Q: How does an antibody hold a surface where charged side chains crowd around a small hydrophobic patch? The target is a LysR family transcriptional regulator from Vibrio, possibly just one domain, and the binder is an antibody Fv.

Target sequence: MNVLTSIKSFIVTVEEGSFTGAAKKIGVSKSLVSRHVRELEAYLNTRLLNRSTKSLSLTEVGRRYFNEAHGLVDGIEDLNDSLRFDSSEMICSSQTGHL

Starting design: VH: EVQLQQSGPELVQPGASVKISCKTSGYSFDDSHMHWVKQSHGKSLEWIGGIFILLDKISYKQSFKDKATLTVDKSSSTAYMELNSLTSEDSAVYYCATSGSRYWGQGTLVTVSA VL: DILLTQSPAILSVSPGERVSFSCRASQSVNEFLHWFQQRINGSPRLLIEYADELASGIPSRFSGSGSGTDFTLTINSVESEDIADYYCQQSYQSPYTFGSGTKLEIK

Folding the sequences together gives this model.
Amino acid sequence: MNVLTSIKSFIVTVEEGSFTGAAKKIGVSKSLVSRHVRELEAYLNTRLLNRSTKSLSLTEVGRRYFNEAHGLVDGIEDLNDSLRFDSSEMICSSQTGHL
Amino acid sequence: EVQLQQSGPELVQPGASVKISCKTSGYSFDDSHMHWVKQSHGKSLEWIGGIFILLDKISYKQSFKDKATLTVDKSSSTAYMELNSLTSEDSAVYYCATSGSRYWGQGTLVTVSA
Amino acid sequence: DILLTQSPAILSVSPGERVSFSCRASQSVNEFLHWFQQRINGSPRLLIEYADELASGIPSRFSGSGSGTDFTLTINSVESEDIADYYCQQSYQSPYTFGSGTKLEIK
Repeated sequence: MNVLTSIKSFIVTVEEGSFTGAAKKIGVSKSLVSRHVRELEAYLNTRLLNRSTKSLSLTEVGRRYFNEAHGLVDGIEDLNDSLRFDSSEMICSSQTGHL
Repeated sequence: EVQLQQSGPELVQPGASVKISCKTSGYSFDDSHMHWVKQSHGKSLEWIGGIFILLDKISYKQSFKDKATLTVDKSSSTAYMELNSLTSEDSAVYYCATSGSRYWGQGTLVTVSA
Repeated sequence: DILLTQSPAILSVSPGERVSFSCRASQSVNEFLHWFQQRINGSPRLLIEYADELASGIPSRFSGSGSGTDFTLTINSVESEDIADYYCQQSYQSPYTFGSGTKLEIK
């Protein structure tokens, strides 16, 4: 399990409010995003998301984890993008979920 | 059952302000986004702005930055939009929407009298 | 801002016919294109999200396709309850934008 990749899958899923939107944004399958989140939960030995069919919701721990981690993931990606050159001008502002 | 219940119609004079409420139930309000959309008579929908409630992160369409103010009250699961300095061009139906636009309020008609 | 162009402005069809709605974006929105139905005096209702994902509770006669700049909403057998305005909306880039709409009429 790549911990950073799994953390990103979780962060983007919460930001988009859906696994489908996260998958589209990351460029992977919906099932892979879901697997990354389950792997992160197993690694942390706790649930981060409630698995409701109505809407995405976070556990209390999941909410705290997101609040602490989302900026760190964005910061790492901004740093990486600034060094790679080929994607620095395409740094999208993080969109708040689709309307 | 998910519900977004908006406050009732407003008939106001030019220069006034209105505050539209969107009371929600049946889903995780605190983890969601809330968006506001304007629909003028006979025209398409126009996104005003949105709040990612979990982060208190607010974004506005540039043309609405000085017109609209978006707030939330987590304790009552209610979102608000205040429109200031109203003119006849602000007469419209205003909607709140959340959870990937799956849930919409019933709309609030704002009429600014001539 | 990303302009969404819907054509035609009005579609007039008979019950049971297949109808398609077009939405063209001024730049790529990848798959972040969504379709809404709005009946007279009603709120918008999500039909299709992310170009081709049928929303929960929406009849299977509705479908969506496309990616990038060209998108299509299809009703494979139109019913009288489908009389409405139809809008596309992109969530690829802020500000989010809607198309001007296509009105569906039933002859």

A: It has to cover the greasy atoms without stranding charges away from water. Here Val14, Leu58 and Phe66 offer nonpolar surface, while Glu15, Glu16, Lys24, Lys25 and Arg63 carry charge. All structures and binding effects discussed here are computed, not measured. H: and L: mark the antibody's heavy and light chains, target residues have no prefix, and numbering is sequential along each chain.

Q: What happens on changing L:Ser94 to Asp? This CDR-L3 serine has no lasting contact with the target.

A: The design is predicted to bind far more weakly, and no reliable bound structure emerges. Lost contacts cannot explain this, though the added charge may be poorly tolerated. The starting design remains the running best.

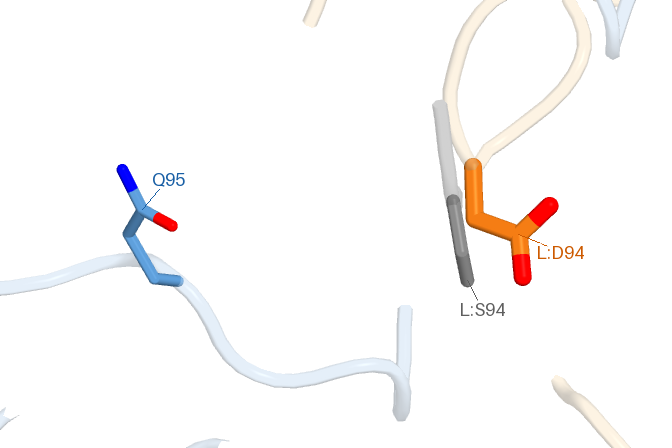
L:Ser94 to Asp near Gln95, with the old side chain gray, the new one orange and target residues blue. The close-ups each come from a single predicted structure, whose polar contacts are dashed; only those that persist from model to model count as bonds in the text.

Q: What about H:Gly100 to Asn in CDR-H3 with L:Glu31 to Gly in CDR-L1? The glycine grazes His98 and Leu99, and the glutamate rests against Lys24.

A: The pair is expected to enhance affinity and becomes the running best. The antibody shifts, H:Asn100 brushes Glu16, Gly17 and Ser18, and L:Gly31 only skims Lys24. L:Glu53 gains a hydrogen bond to Thr20, while H:His33 leaves Thr96 and Gly97. The new placement may fit better, but this design cannot apportion the credit.

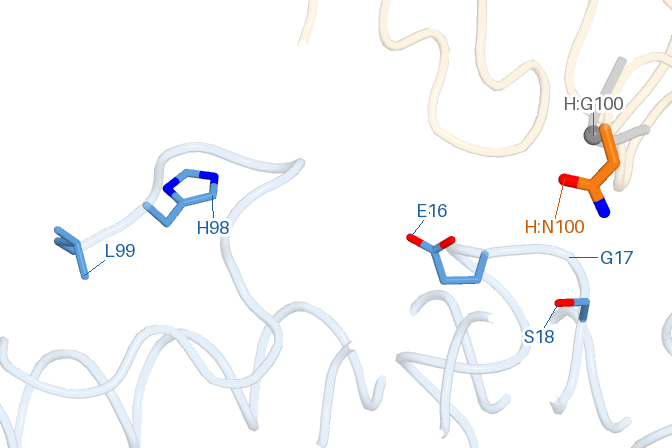
H:Gly100 to Asn, with Glu16, Gly17, Ser18, His98 and Leu99.

Q: In CDR-H1, take H:Tyr27 to Leu and H:Asp31 to His. The tyrosine just reaches Ser55. The aspartate lies against Leu58, hydrogen-bonds to its backbone and forms a salt bridge with Arg63.

A: Predicted affinity falls sharply, with no dependable placement on the target. Histidine lacks the negative charge that complements Arg63, a plausible cause, although losing the tyrosine could also disturb the loop.

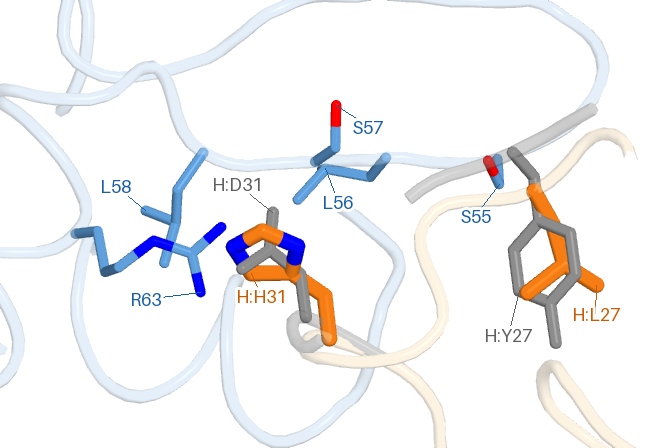
H:Asp31 to His and H:Tyr27 to Leu, with Ser55, Ser57, Leu58 and Arg63.

Q: And L:Ala55 to Val, at a CDR-L2 position with no regular target contact?

A: Expected affinity is about the same, so alanine stays. Valine finds no partner either, and its extra bulk seems to matter little.

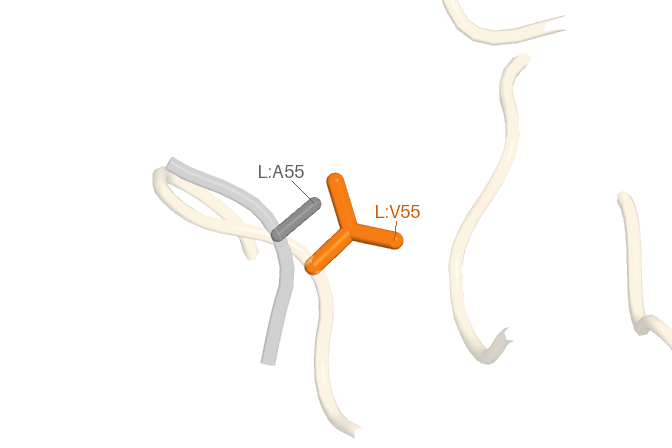
L:Ala55 to Val, with no target residue close enough to show.

Q: H:Asp30 in CDR-H1 also lacks a consistent partner. How does H:Asp30 to Thr fare?

A: It is predicted to bind about as tightly as the running best and is not kept. Threonine grazes Arg63, and H:Asn100 gains a hydrogen bond to the Glu16 backbone, without evident benefit. The charge at this position appears dispensable.

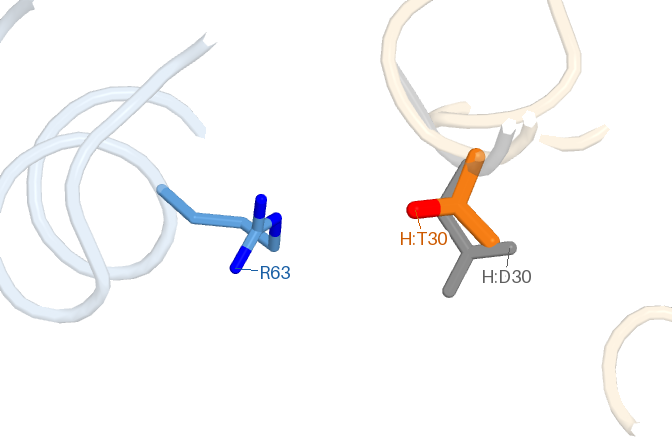
H:Asp30 to Thr beside Arg63.

Q: What of H:Ser101 to Leu in CDR-H3? The serine contacts Leu99 in the starting design but has no stable partner in the running best.

A: This design is predicted to bind more tightly and takes over as the running best. Leucine makes no persistent target contact, but neighboring H:Asn100 hydrogen-bonds to the Glu16 backbone. Leucine may help shape the loop. That same bond brings no gain with H:Thr30, however, so the contacts do not fully explain the result.

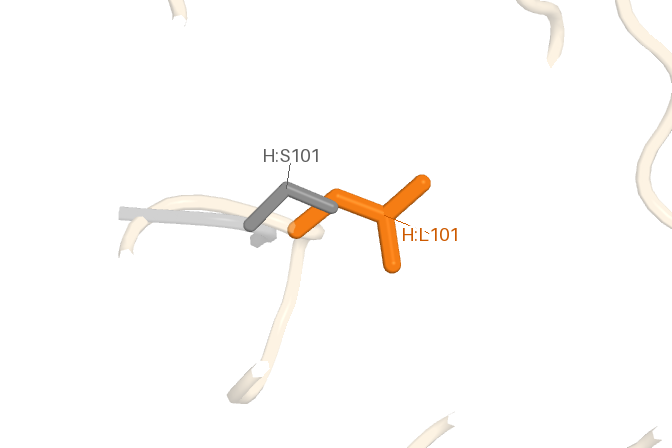
H:Ser101 to Leu, with no target residue near enough to appear.

Q: The adjacent H:Arg102 has no firm hold on the target. What does H:Arg102 to Lys do?

A: It leaves predicted affinity essentially unchanged, and arginine is retained. Lysine comes lightly against Lys54. Either long, positive side chain apparently serves here.

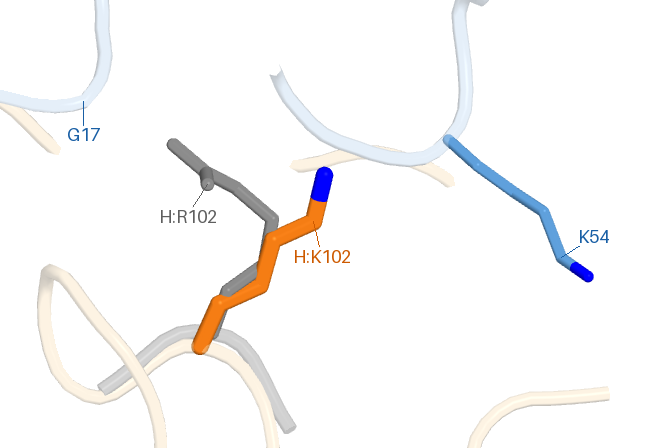
H:Arg102 to Lys, with Gly17 and Lys54.

Q: Suppose H:Arg102 to Lys comes with L:Gly31 to Glu. The arginine has no regular partner, and the glycine skims Lys24.

A: Together they are expected to reduce affinity, so neither is kept. H:Lys102 has no lasting contact. The restored glutamate lies against Lys24 and forms a salt bridge with it, but L:Phe32 loses contact with Gly21. Since the lysine alone is neutral, glutamate is the likelier cause. An exposed salt bridge may be worth less than a close fit of the neighboring ring.

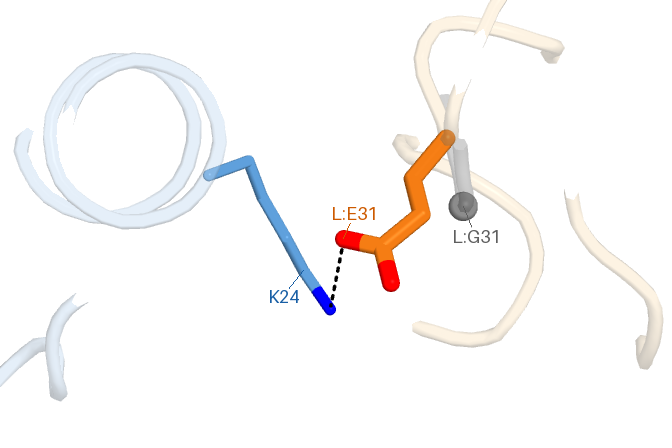
L:Gly31 to Glu beside Lys24.

Q: How about H:Lys57 to His in CDR-H2, where the lysine does not consistently reach the target?

A: Weaker binding is predicted, and lysine stays. Histidine makes no sustained contact either, so the contacts leave this loss unexplained.

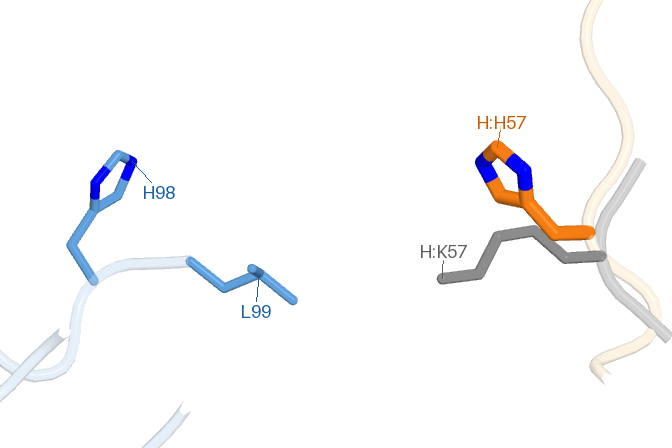
H:Lys57 to His, with His98 and Leu99.

Q: H:Ser28 in CDR-H1 sits against Ser57. What follows from H:Ser28 to Thr?

A: No appreciable change in affinity is expected, and the running best stands. Threonine makes only glancing contact with Ser57 and Arg63, suggesting that either small hydroxyl side chain will do.

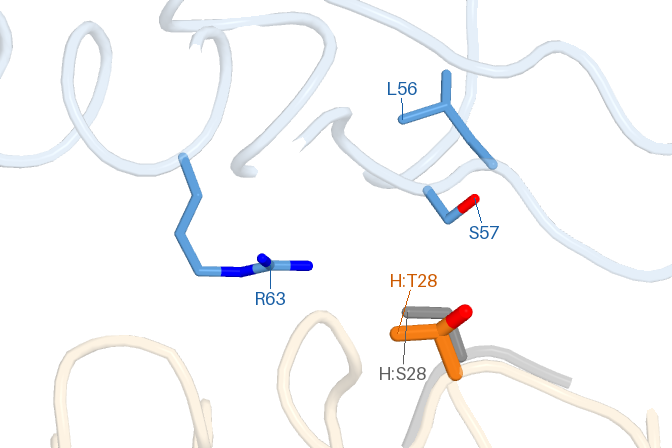
H:Ser28 to Thr, with Leu56, Ser57 and Arg63.

Q: And H:Arg102 to Pro, again replacing an arginine with no fixed partner?

A: Proline is expected to reduce affinity and is set aside. It does not engage the target, the antibody shifts, and H:Ser28 loses Ser57. Unlike lysine, proline removes the charge and constrains the backbone, and either could unsettle CDR-H3.

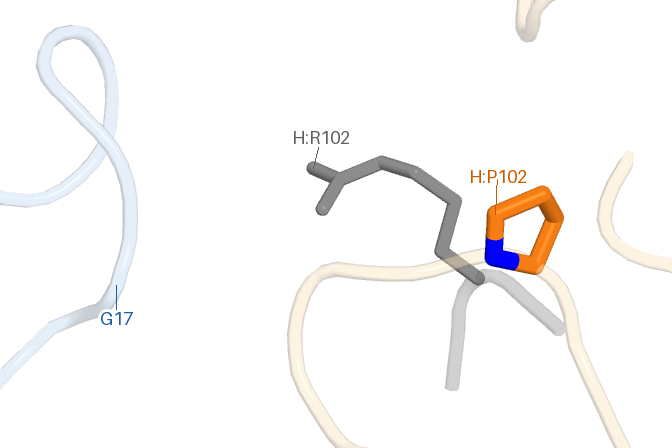
H:Arg102 to Pro near Gly17.

Q: In CDR-H2, H:Phe52 rests against Val14 and Glu15. What about H:Phe52 to Arg?

A: The design is predicted to bind much more weakly. Arginine hydrogen-bonds to the Glu15 backbone but gives up the ring's packing, and H:Ser28 parts from Ser57. A nearby glutamate might seem to invite a positive charge, yet this spot probably needs nonpolar coverage more.

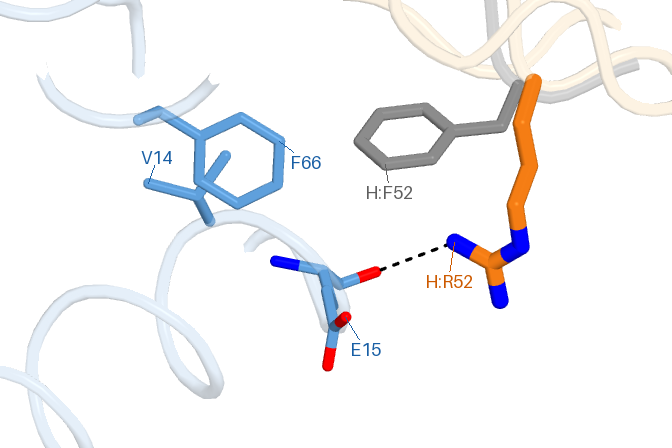
H:Phe52 to Arg, with Val14, Glu15 and Phe66.

Q: Consider H:Leu54 to Pro with H:Leu55 to Lys in the same loop. The first leucine lies against Arg63 and Phe66, the second against Phe66 and His70.

A: A large drop in affinity is expected. Proline keeps Phe66 but loses Arg63. Lysine still meets Phe66 and His70 and adds a hydrogen bond to the Asn67 backbone. Proline may distort the loop, or lysine may bring charge too near a hydrophobic patch, and their effects cannot be separated.

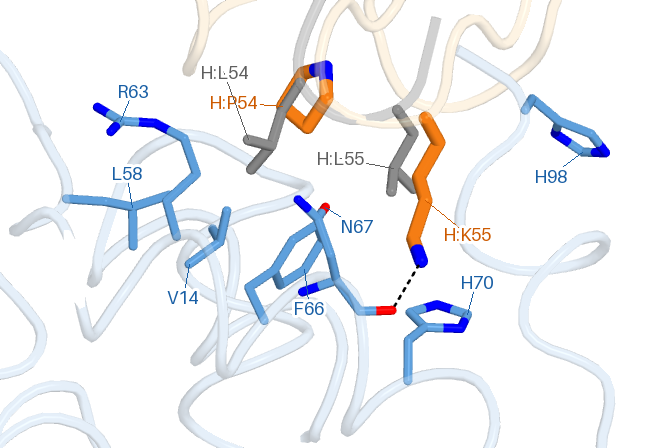
H:Leu54 to Pro and H:Leu55 to Lys, with Arg63, Phe66, Asn67 and His70.

Q: L:Tyr50 in CDR-L2 hydrogen-bonds to Ser18 and lies across Ser18, Thr20, Gly21 and Lys24. How does L:Tyr50 to Leu do?

A: Binding is predicted to be far weaker, and the complex cannot be modelled with confidence. Glycine leaves a shallow spot on a helix that a flat ring can cover. Leucine offers neither that shape nor the hydroxyl for Ser18, which probably accounts for the loss.

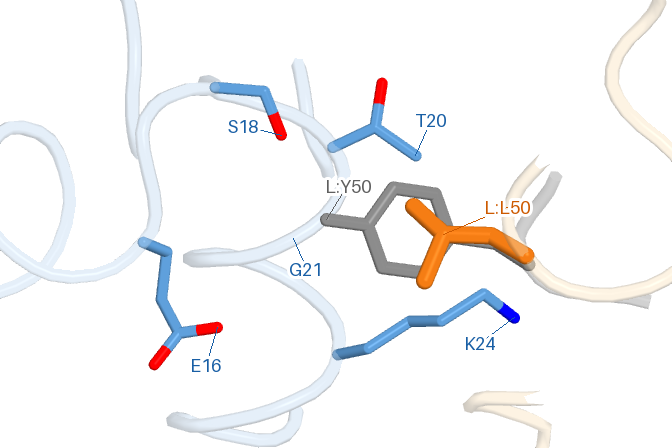
L:Tyr50 to Leu, with Ser18, Thr20, Gly21 and Lys24.

Q: What about H:Leu54 to Glu with L:Phe32 to Glu? The leucine contacts Arg63 and Phe66, and the CDR-L1 phenylalanine covers Gly21, Lys24 and Lys25.

A: These substitutions are expected to reduce affinity greatly, and no trustworthy bound arrangement results. Both put acids near positive residues, but arginine and lysine also have hydrocarbon stems that favor nonpolar neighbors. Losing that packing is a likely cause, though either substitution could dominate.

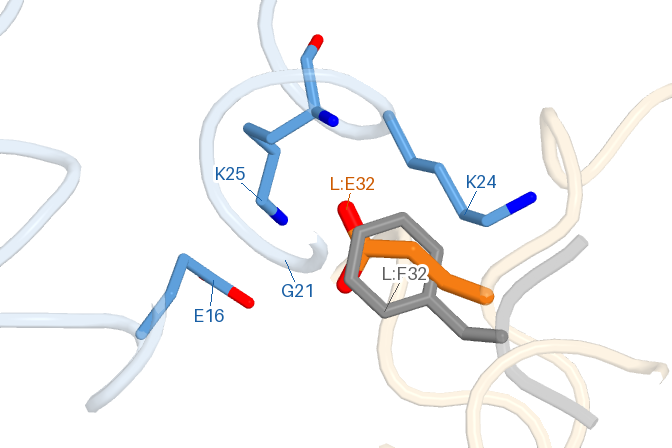
L:Phe32 to Glu, with Gly21, Lys24 and Lys25.

Q: H:Ser99 in CDR-H3 has no enduring target contact. What comes of H:Ser99 to Thr?

A: Threonine is expected to enhance affinity, making this the running best. It brushes Glu16 and Gly17, and H:Arg102 gains a hydrogen bond to the Gly17 backbone, while H:Ser28 loses Ser57. The branched side chain may steady the loop against the target's backbone.

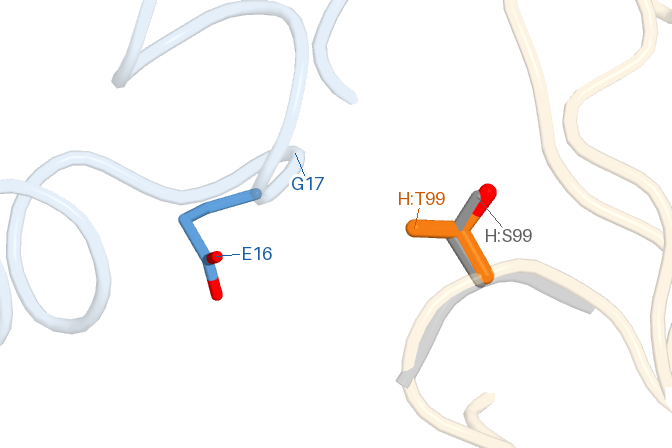
H:Ser99 to Thr, with Glu16 and Gly17.

Q: L:Glu53 in CDR-L2 rests against Thr20, hydrogen-bonds to it and forms a salt bridge with Lys30. What does L:Glu53 to Thr do?

A: The design is predicted to bind more weakly, so glutamate stays. Threonine only grazes Thr20, and L:Phe32 loses Gly21. Being shorter and uncharged, it presumably cannot span Thr20 and Lys30.

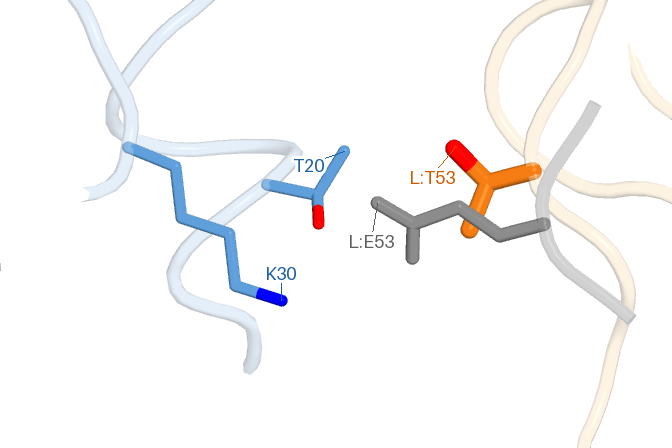
L:Glu53 to Thr, with Thr20 and Lys30.

Q: Which design is best overall?

A: The one carrying H:Ser99 to Thr, H:Gly100 to Asn, H:Ser101 to Leu and L:Glu31 to Gly. It is predicted to bind far more tightly than the starting design, and its interface is modelled with confidence.

Final design: VH: EVQLQQSGPELVQPGASVKISCKTSGYSFDDSHMHWVKQSHGKSLEWIGGIFILLDKISYKQSFKDKATLTVDKSSSTAYMELNSLTSEDSAVYYCATTNLRYWGQGTLVTVSA VL: DILLTQSPAILSVSPGERVSFSCRASQSVNGFLHWFQQRINGSPRLLIEYADELASGIPSRFSGSGSGTDFTLTINSVESEDIADYYCQQSYQSPYTFGSGTKLEIK

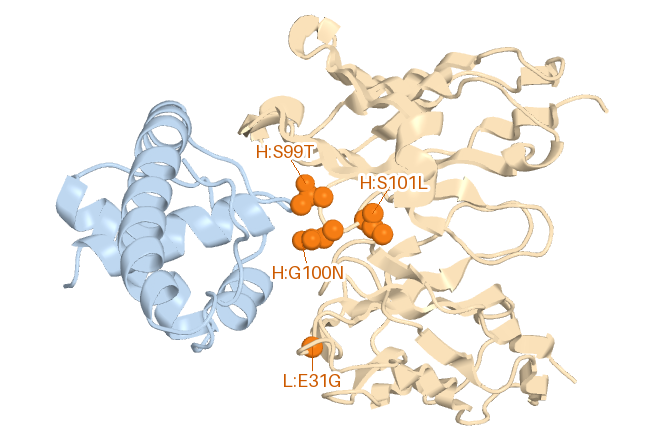
The whole final complex, with the target pale blue, the binder pale orange and the side chains that differ from the start as orange spheres.

Q: What does this target want from a binder?

A: The predictions favor nonpolar coverage of Val14 and Phe66, supplied by H:Phe52, H:Leu54 and H:Leu55. They also favor flat rings over Gly21 and Lys24, namely L:Phe32 and L:Tyr50, with the tyrosine hydroxyl reaching Ser18. Acids suit H:Asp31, facing Arg63 and the Leu58 backbone, and L:Glu53, facing Thr20 and Lys30. The evidence is clearest for H:Phe52, L:Tyr50 and L:Glu53, which are each changed alone.

Polar groups meet the target's backbone, with H:His33 at Glu15, H:Asn100 at Glu16, H:Arg102 at Gly17 and L:Asn30 at Lys24. Around them, predicted affinity benefits from H:Thr99, H:Leu101 and probably the small L:Gly31, all with little direct contact.

The predictions argue against trading nonpolar packing for charge, even when an opposite charge lies nearby or a new hydrogen bond forms. They also disfavor proline at H:102, aspartate at L:94 and histidine at H:57, so a position without a target contact is not necessarily free to change.